The target is a type-4 uracil-DNA glycosylase from the Patescibacteria group.

Target sequence: MDLSQKDNLLLAIKEEVIACQKCELYKTRILPVVGQGNHDAEIMFIGEAPGASEDKTGVPFCGSAGQVLNQLLASVGIKREEVYIANILKDRPPGNREPAAEDIAACTPYLLRQIAAIEPKIIATLGNYATHFILEKFGVAESSLGISRLRGKKLAARDPLTQKSYIIIPLYHPAVAVYNSQQLDTLKEDFQILALQLKET

Starting minibinder sequence: EKEFLDPDEFYEAFLLYERNPEKFKKKFEELAKVTKDEEEVRKRYEYAKRDLAEGDKRNPLLLFNLWYYEEMLKVLKKRKQ

Computed backbone of the complex, before any changes:
């Protein structure tokens, strides 16, 4: 798919997300958080849901965890604008509410369409929830393992509908290094694996 | 039995603490019953103090990290009696 086609698909998705009322989350959001970055990115980062900072700005991973993500990208020479960053949910759950199954079901189609349009070679999942969600969606057998056993692994996946292949790299959520500075080196090591895989694609 | 949450599980515990404090309390009490390594708890408490002091002192995640291990130390002290 050429870049012009990717741009058209992603703009259509953005317009649909902005207007979406398929679940209750639109009633309490400030701004939808559609996703941000390169429409032709080789790496797509996928998190769970927008937080308070993201809700106010419409920008994914823009708070303290987002600053750690920027540090991690910089540590391996990857510019934030070269990747695509999105969440499973596009709207912030109110009052720190756990994402409801109905919210996930209503919002998931947008994420799957973003993945199909961008055609990343690498899907980097941020945290336990996003990791298990993506591994289950692509039928990866390791989906039952905890993130501490999965982090930094390169897991091959194929979408049976599109026949597109991905490498899924589970990662700790960047917030881990916000509260536990001892883990920043661990996350940096995992980002080295990501950068090496990028060179091979 | 696992005595400590891995880093991402700890972040999920923080989210649970904010989202449903009663459910968090039950899970905290269950983990505290099996936590025996006081030296590791003290180490994590000292790192939590340092990270709060060097970070944004109003950040809820940093405050939760300190509170969590402070409470764990209280449980361990009571068990020594």
């Amino acid at each position: 798919m050429d870049l012009s086609q990717k741009d058209n698909l992603l703009l259509a998705i953005k317009e649909e997300v902005i207007a979406c009322q398929k679940c209750e989350l639109y009633k309490t959001r400030i701004l939808p958080v559609v996703g941000q970055g390169n429409h032709d990115a080789e790496i797509m980062f996928i998190g769970e849901a927008p937080g308070a900072s993201e809700d106010k700005t419409g920008v994914p991973f823009c708070g303290s965890a987002g600053q750690v993500l920027n540090q991690l990208l910089a540590s391996v020479g990857i510019k934030r604008e070269e990747v695509y960053i999105a969440n499973i949910l596009k709207d912030r759950p109110p009052g720190n509410r756990e994402p409801a199954a109905e919210d996930i079901a209503a919002c998931t189609p947008y994420l799957l369409r973003q993945i199909a349009a961008i055609e990343p070679k690498i899907i980097a999942t941020l945290g336990n929830y996003a990791t298990h969600f993506i591994l289950e969606k692509f039928g990866v057998a390791e989906s039952s393992l905890g993130i501490s056993r999965l982090r930094g692994k390169k897991l091959a996946a194929r979408d049976p509908l599109t026949q597109k292949s991905y490498i899924i790299i589970p990662l700790y959520h960047p917030a881990v290094a916000v509260y536990n500075s001892q883990q920043l080196d661990t996350l940096k090591e995992d980002f080295q694996i990501l950068a090496l895989q990028l060179k091979e694609t | 039995e696992k005595e400590f949450l891995d880093p991402d599980e700890f972040y999920e515990a923080f989210l649970l603490y904010e989202r449903n404090p009663e459910k968090f309390k039950k899970k905290f009490e269950e983990l505290a019953k099996v936590t025996k390594d006081e030296e590791e708890v003290r180490k994590r408490y000292e790192y939590a103090k340092r990270d709060l002091a060097e970070g944004d002192k109003r950040n809820p995640l940093l405050l939760f990290n300190l509170w969590y291990y402070e409470e764990m130390l209280k449980v361990l002290k009571k068990r020594k009696q």

Every structure and outcome here reflects a computer model's view of the interface, not a laboratory measurement.

## Candidate 1: L61Y

L61Y puts a tyrosine in binder helix 4. The starting design has no reliable placement on the target, so the leucine's contacts are unknown. For binding, the change is predicted to be detrimental. The variant cannot be placed either, which leaves the result unexplained.

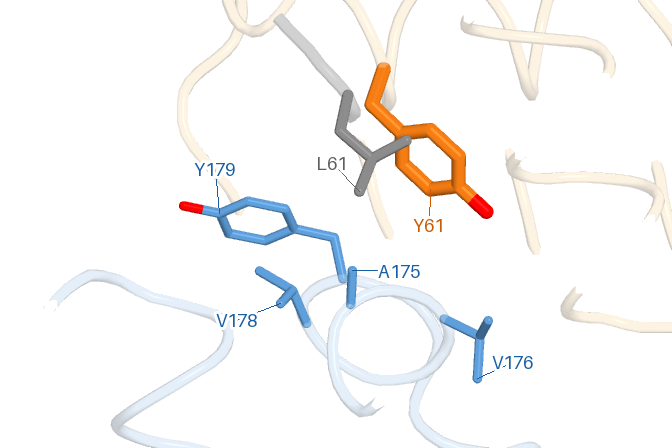
L61Y beside target A175, V176, V178 and Y179, with the old side chain gray, the new one orange and target residues blue. Dashes in these pictures mark polar contacts in a single prediction; the text follows the consensus of the predictions, so the two can differ.

## Candidate 2: L62W

L62W enlarges the next binder leucine, whose contacts are equally unknown. This candidate is expected to bind more loosely than the parent sequence. Again no dependable complex emerges to suggest why, and the leucine stays.

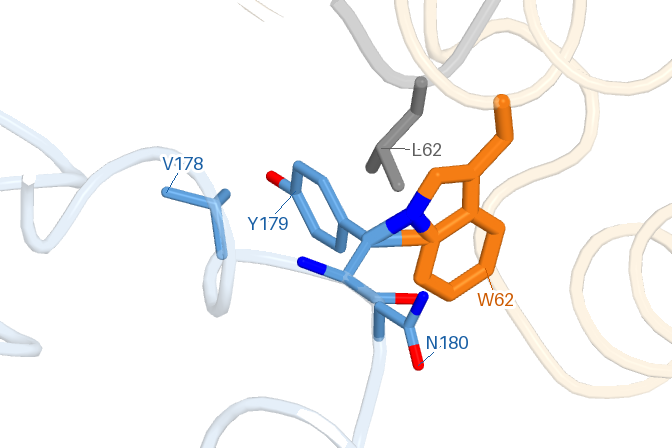
L62W with target V178, Y179 and N180.

## Candidate 3: D8Q

D8Q replaces an aspartate in binder helix 1, also without assignable contacts, with a longer, neutral amide. The substitution enhances predicted affinity, and this becomes the parent sequence.

The binder now takes a defined position, with its Q8 resting against target I147 and Y172 and hydrogen bonding to the backbone of target H173. Glutamine probably suits this partly hydrophobic spot because it reaches the backbone without burying a charge.

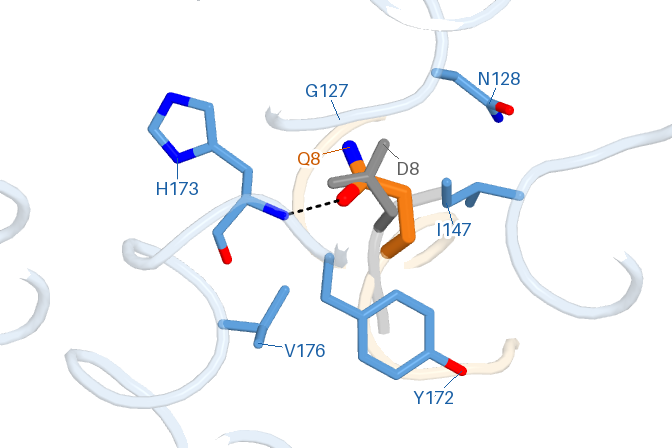
D8Q among target G127, I147, Y172 and H173.

## Candidate 4: Q8K

Q8K puts a positive charge where the binder's glutamine meets target I147, Y172 and H173. The modelled interface is far worse than that of the parent sequence, and the binder loses its defined position. Lysine has enough length, but its charged tip is presumably a poor substitute for the amide.

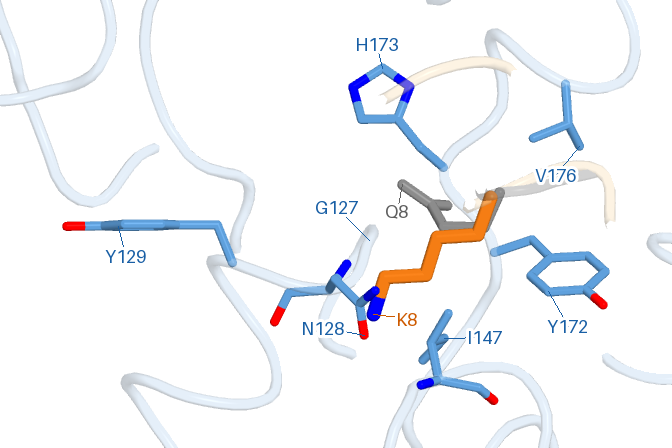
Q8K laid onto the parent's pose, with target I147, Y172 and H173.

## Candidate 5: D6H

Consider D6H, in the binder loop before helix 1, where the aspartate hydrogen bonds to target S148. It worsens predicted binding. Histidine still lies against that serine but makes no hydrogen bond, suggesting that the small carboxylate fits this loop better than a ring does.

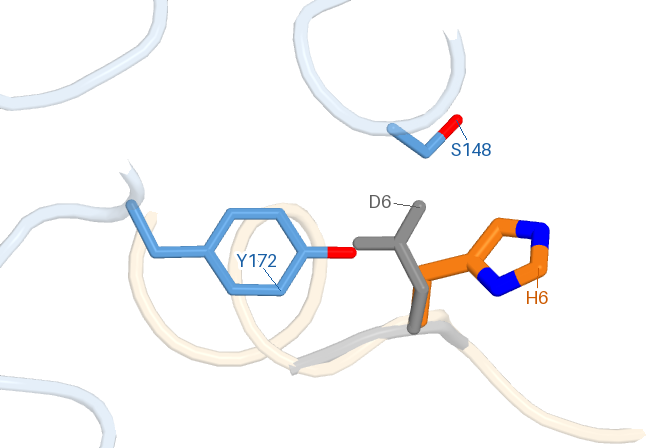
D6H near target S148 and Y172.

## Candidate 6: D51E

D51E lengthens an acid in binder helix 3 that hydrogen bonds to both the backbone and the side chain of target S181. The change is computed to benefit binding and is carried forward.

Glutamate keeps both bonds and adds packing against target Y179, while binder Y47 gains contact with target N180 and hydrogen bonds to target S181. The extra methylene seems to let helix 3 settle more fully. That apparently outweighs two losses: the bond from binder D6 to target S148, and the contact of binder P7 with target Y172.

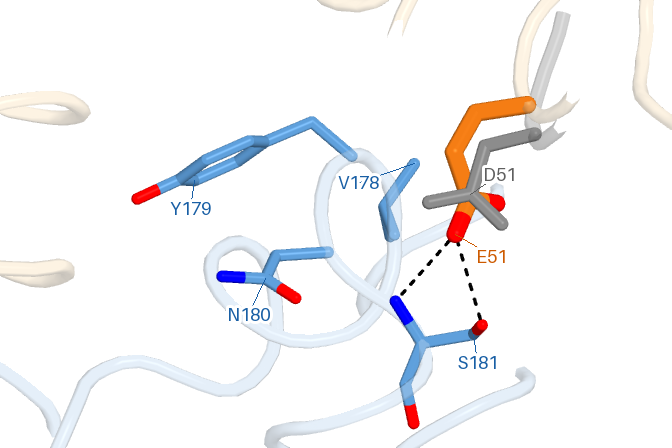
D51E alongside target Y179, N180 and S181.

## Candidate 7: L15K

L15K alters a leucine in binder helix 1 that has no consistent contact with the target. Predicted binding is on par with the parent sequence, and the change is not kept. The lysine forms a salt bridge with target E48, but binder N59 loses its hydrogen bond to target S64. These may offset each other, and salt bridges open to water often contribute little.

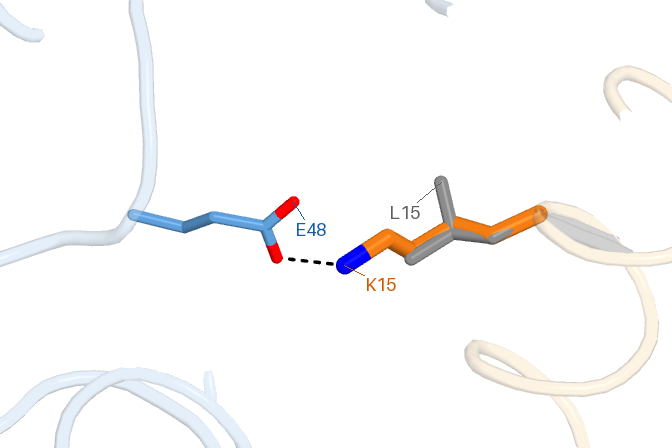
L15K and target E48.

## Candidate 8: F10V

F10V removes a ring in binder helix 1 that leans on target Y179. The substitution sharply reduces predicted affinity, and the binder can no longer be placed reliably. Valine is probably too short to reach the tyrosine, and its branching also suits a helix less well.

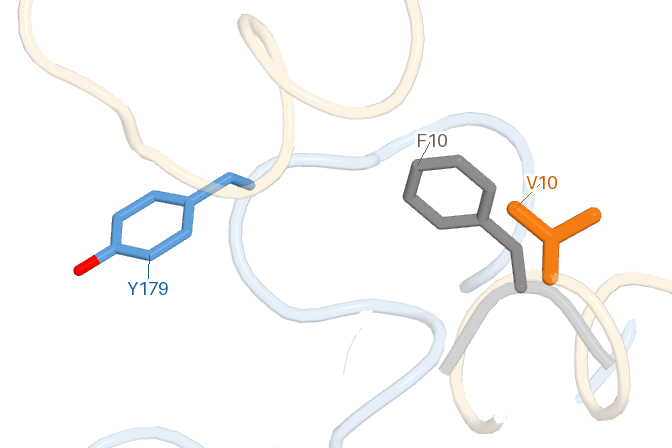
F10V and target Y179.

## Candidate 9: P7M

P7M replaces the proline at the start of binder helix 1, which touches target V176 and Q183 and hydrogen bonds through its backbone to target Y179. The computed interface is much poorer than the parent's, with no settled binding position. Proline likely supplies both a compact packing surface and a fixed backbone, which flexible methionine cannot.

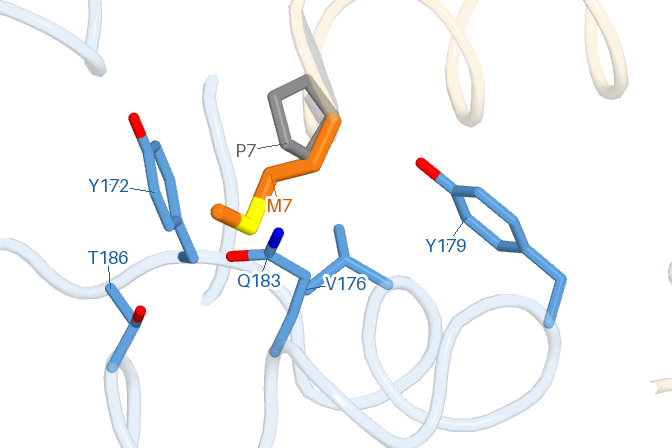
P7M among target Y172, V176, Y179 and Q183.

## Candidate 10: N65S

Take N65S, in binder helix 4, where the asparagine contacts target Y179 and hydrogen bonds to its backbone. Predicted binding worsens greatly, and no trustworthy complex remains. Serine can form hydrogen bonds too, but it may fall short of this partner.

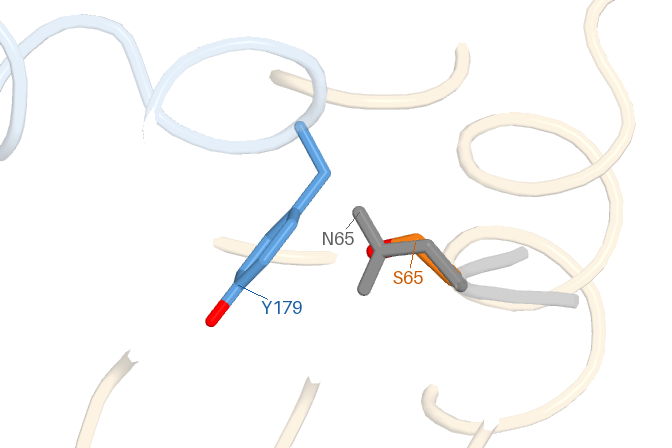
N65S beside target Y179.

## Candidate 11: D6P

D6P changes the binder's loop aspartate, which in the current parent sequence only grazes target S148 and Y179. For binding, it is predicted to be strongly detrimental, leaving the binder without a clear placement. Such faint contacts do not explain the loss. Perhaps the aspartate helps cap helix 1, or two consecutive prolines distort the loop.

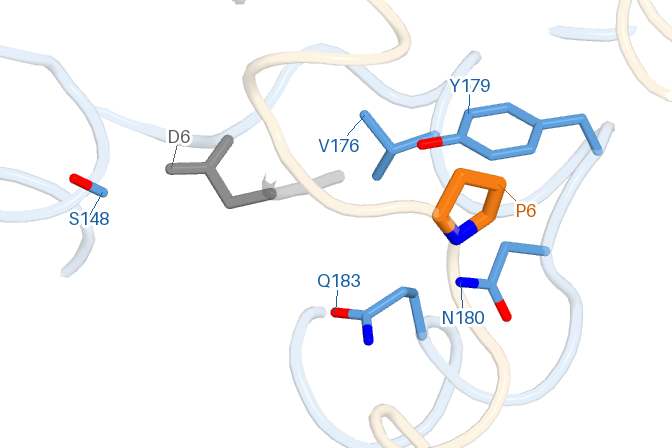
D6P laid onto the parent's pose, with target S148, V176, Y179 and Q183.

## Candidate 12: L61R

L61R introduces a charge where the binder's leucine now nestles against target A175, V178 and Y179. This candidate is expected to bind far more loosely than the parent sequence.

Arginine trades that packing for a hydrogen bond to the backbone of target A175. Binder P7 loses target V176 and Y179, and binder F10 also leaves that tyrosine. New contacts from binder D6 and P7 to target S148 and Y172, respectively, do not compensate. Since tyrosine also fares worse here in the starting design, the patch seems to prefer a moderately sized aliphatic side chain.

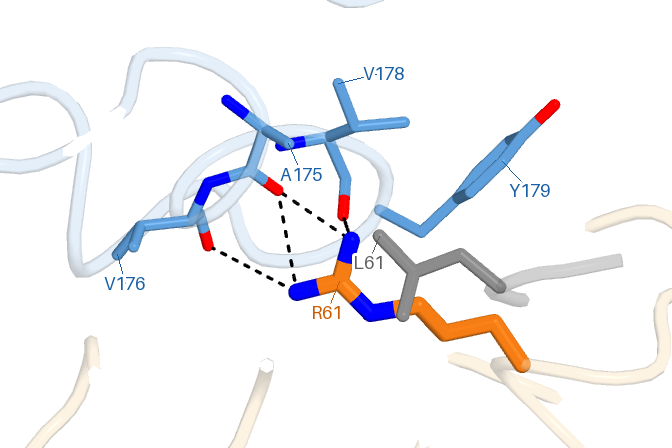
L61R with target A175, V176, V178 and Y179.

## Candidate 13: E12D

E12D shortens an acid in binder helix 1 that lies against target N128 and hydrogen bonds to it. The substitution raises modelled affinity and joins the parent sequence.

Aspartate keeps the bond but gives up the packing. Binder D6 regains its bond to target S148 and binder P7 its contact with target Y172, while binder N59 loses its bond to target S64. A shorter link may let the start of helix 1 sit closer to the target.

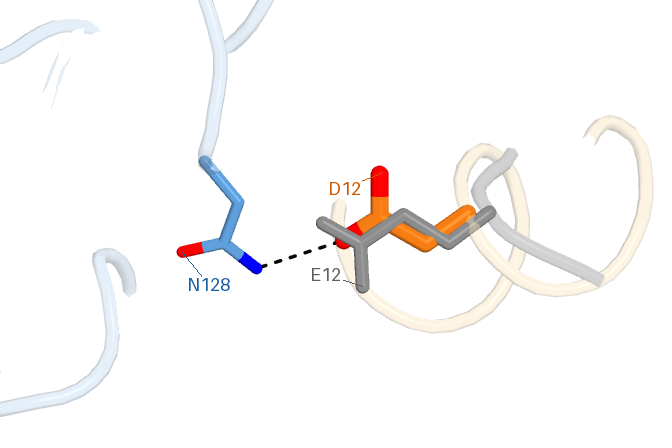
E12D and target N128.

## Candidate 14: E18Q

E18Q neutralizes a glutamate in binder helix 1 that only brushes target N96. The predicted interface is about equal to the parent's, so glutamate stays. Glutamine makes the same marginal contact, suggesting that this charge matters little.

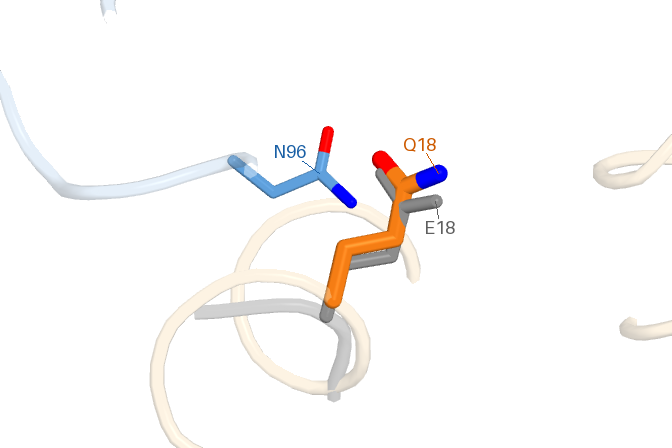
E18Q near target N96.

## Candidate 15: Q8D

Consider Q8D, which restores the binder's original aspartate where glutamine touches target G127, I147 and Y172 and bonds to the backbone of target H173. Predicted binding becomes much worse. Aspartate still meets target I147 and Y172 but loses the glycine contact and the hydrogen bond. Together with Q8K, this points to a need for both reach and a neutral polar tip.

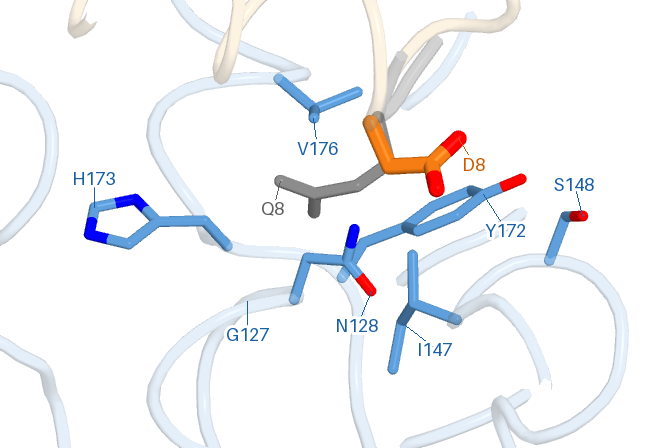
Q8D among target G127, I147, Y172 and H173.

## Candidate 16: N65S

N65S is now made in the parent sequence carrying E12D, where the binder's asparagine still bonds to the backbone of target Y179. It is computed to be highly detrimental to binding. Serine makes no lasting contact, and binder E51 loses its hold on target Y179 and S181. The asparagine's bond may therefore help keep helix 3 engaged as well.

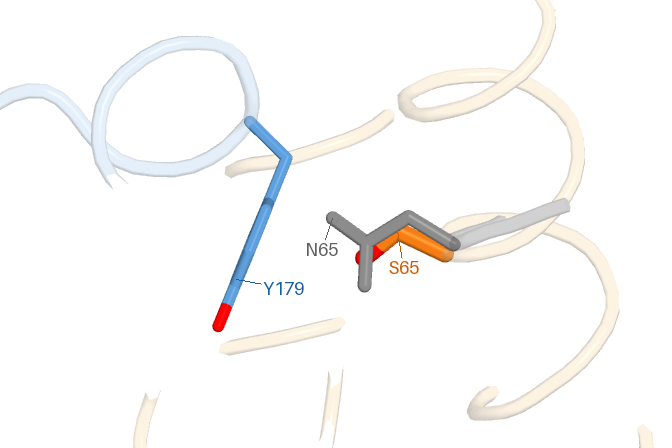
N65S with target Y179.

## Candidate 17: F10E

F10E puts an acid in place of the binder ring that rests on target Y179. This candidate is predicted to bind much more weakly than the parent sequence.

Glutamate finds no stable partner and the binder shifts. Its K2 and D6 gain bonds to target S148, while its P7 loses target V176 and Y179 and its Y11 loses target H173. As with valine, losing the ring's packing probably unseats helix 1.

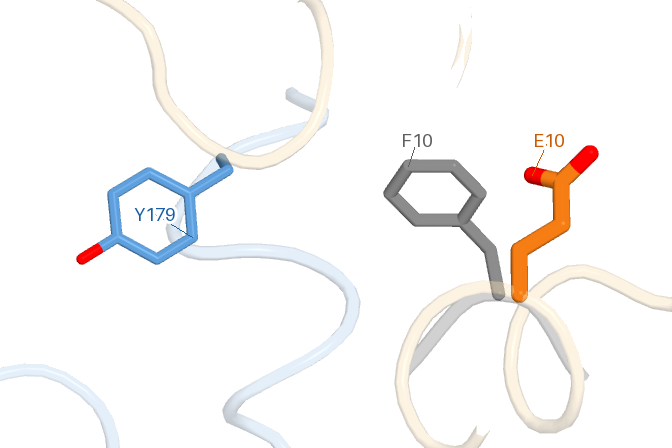
F10E and target Y179.

## Candidate 18: N65Q

N65Q adds a methylene to the binder amide that bonds to the backbone of target Y179. The substitution greatly reduces expected affinity, and the binder's position becomes uncertain. With both shorter serine and longer glutamine disfavored, the bond seems to depend on asparagine's particular reach.

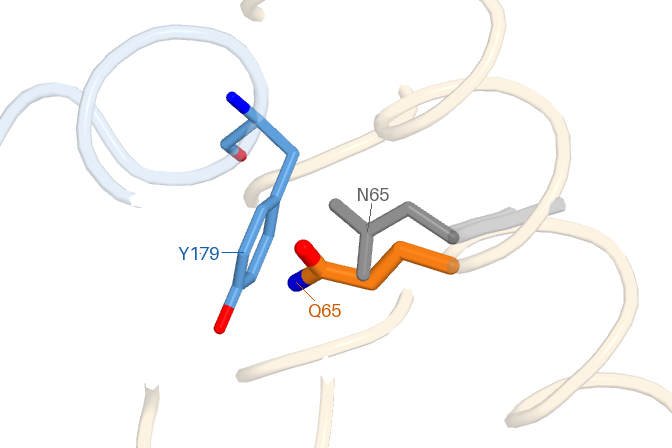
N65Q laid onto the parent's pose, with target Y179.

## The resulting design

The best design is candidate 13, which carries D8Q, E12D and D51E. It is predicted to bind far better than the starting design, with a confidently modelled interface.

Final sequence: EKEFLDPQEFYDAFLLYERNPEKFKKKFEELAKVTKDEEEVRKRYEYAKRELAEGDKRNPLLLFNLWYYEEMLKVLKKRKQ

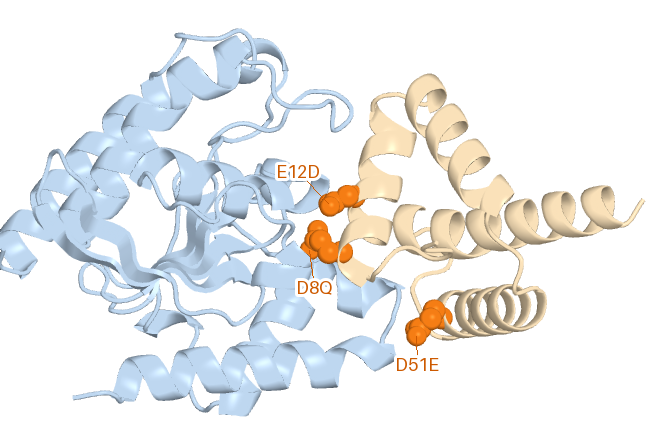
The final complex, with the target pale blue, the binder pale orange and the side chains that differ from the start as orange spheres.

## What the predictions favor

The predictions favor a binder that surrounds target Y179 and its neighbors. On the binder, that means proline at 7, an aromatic ring at 10, leucines at 61 and 62, and asparagine at 65 to meet the tyrosine's backbone. Glutamate at binder position 51 touches the same tyrosine while bonding to target S181.

A second anchor is the binder's neutral glutamine at 8, which reaches past target I147 and Y172 to the backbone of target H173. Short acids at binder positions 6 and 12 support it by bonding to target S148 and N128. Binder Y11 covers target H173 and A175, binder Y47 meets target Q182, and binder R19 pairs with target E48 and lies along target N96 to E98, though none of these three is tested by a change.

An added salt bridge at binder position 15 or a neutral amide at 18 brings no predicted gain. The predictions disfavor charge at binder positions 8, 10 and 61, a small side chain at 10, and histidine or proline at 6. They also argue against large aromatics at 61 and 62, at least in the starting design, and against replacing the proline at 7 or altering the reach of the asparagine at 65.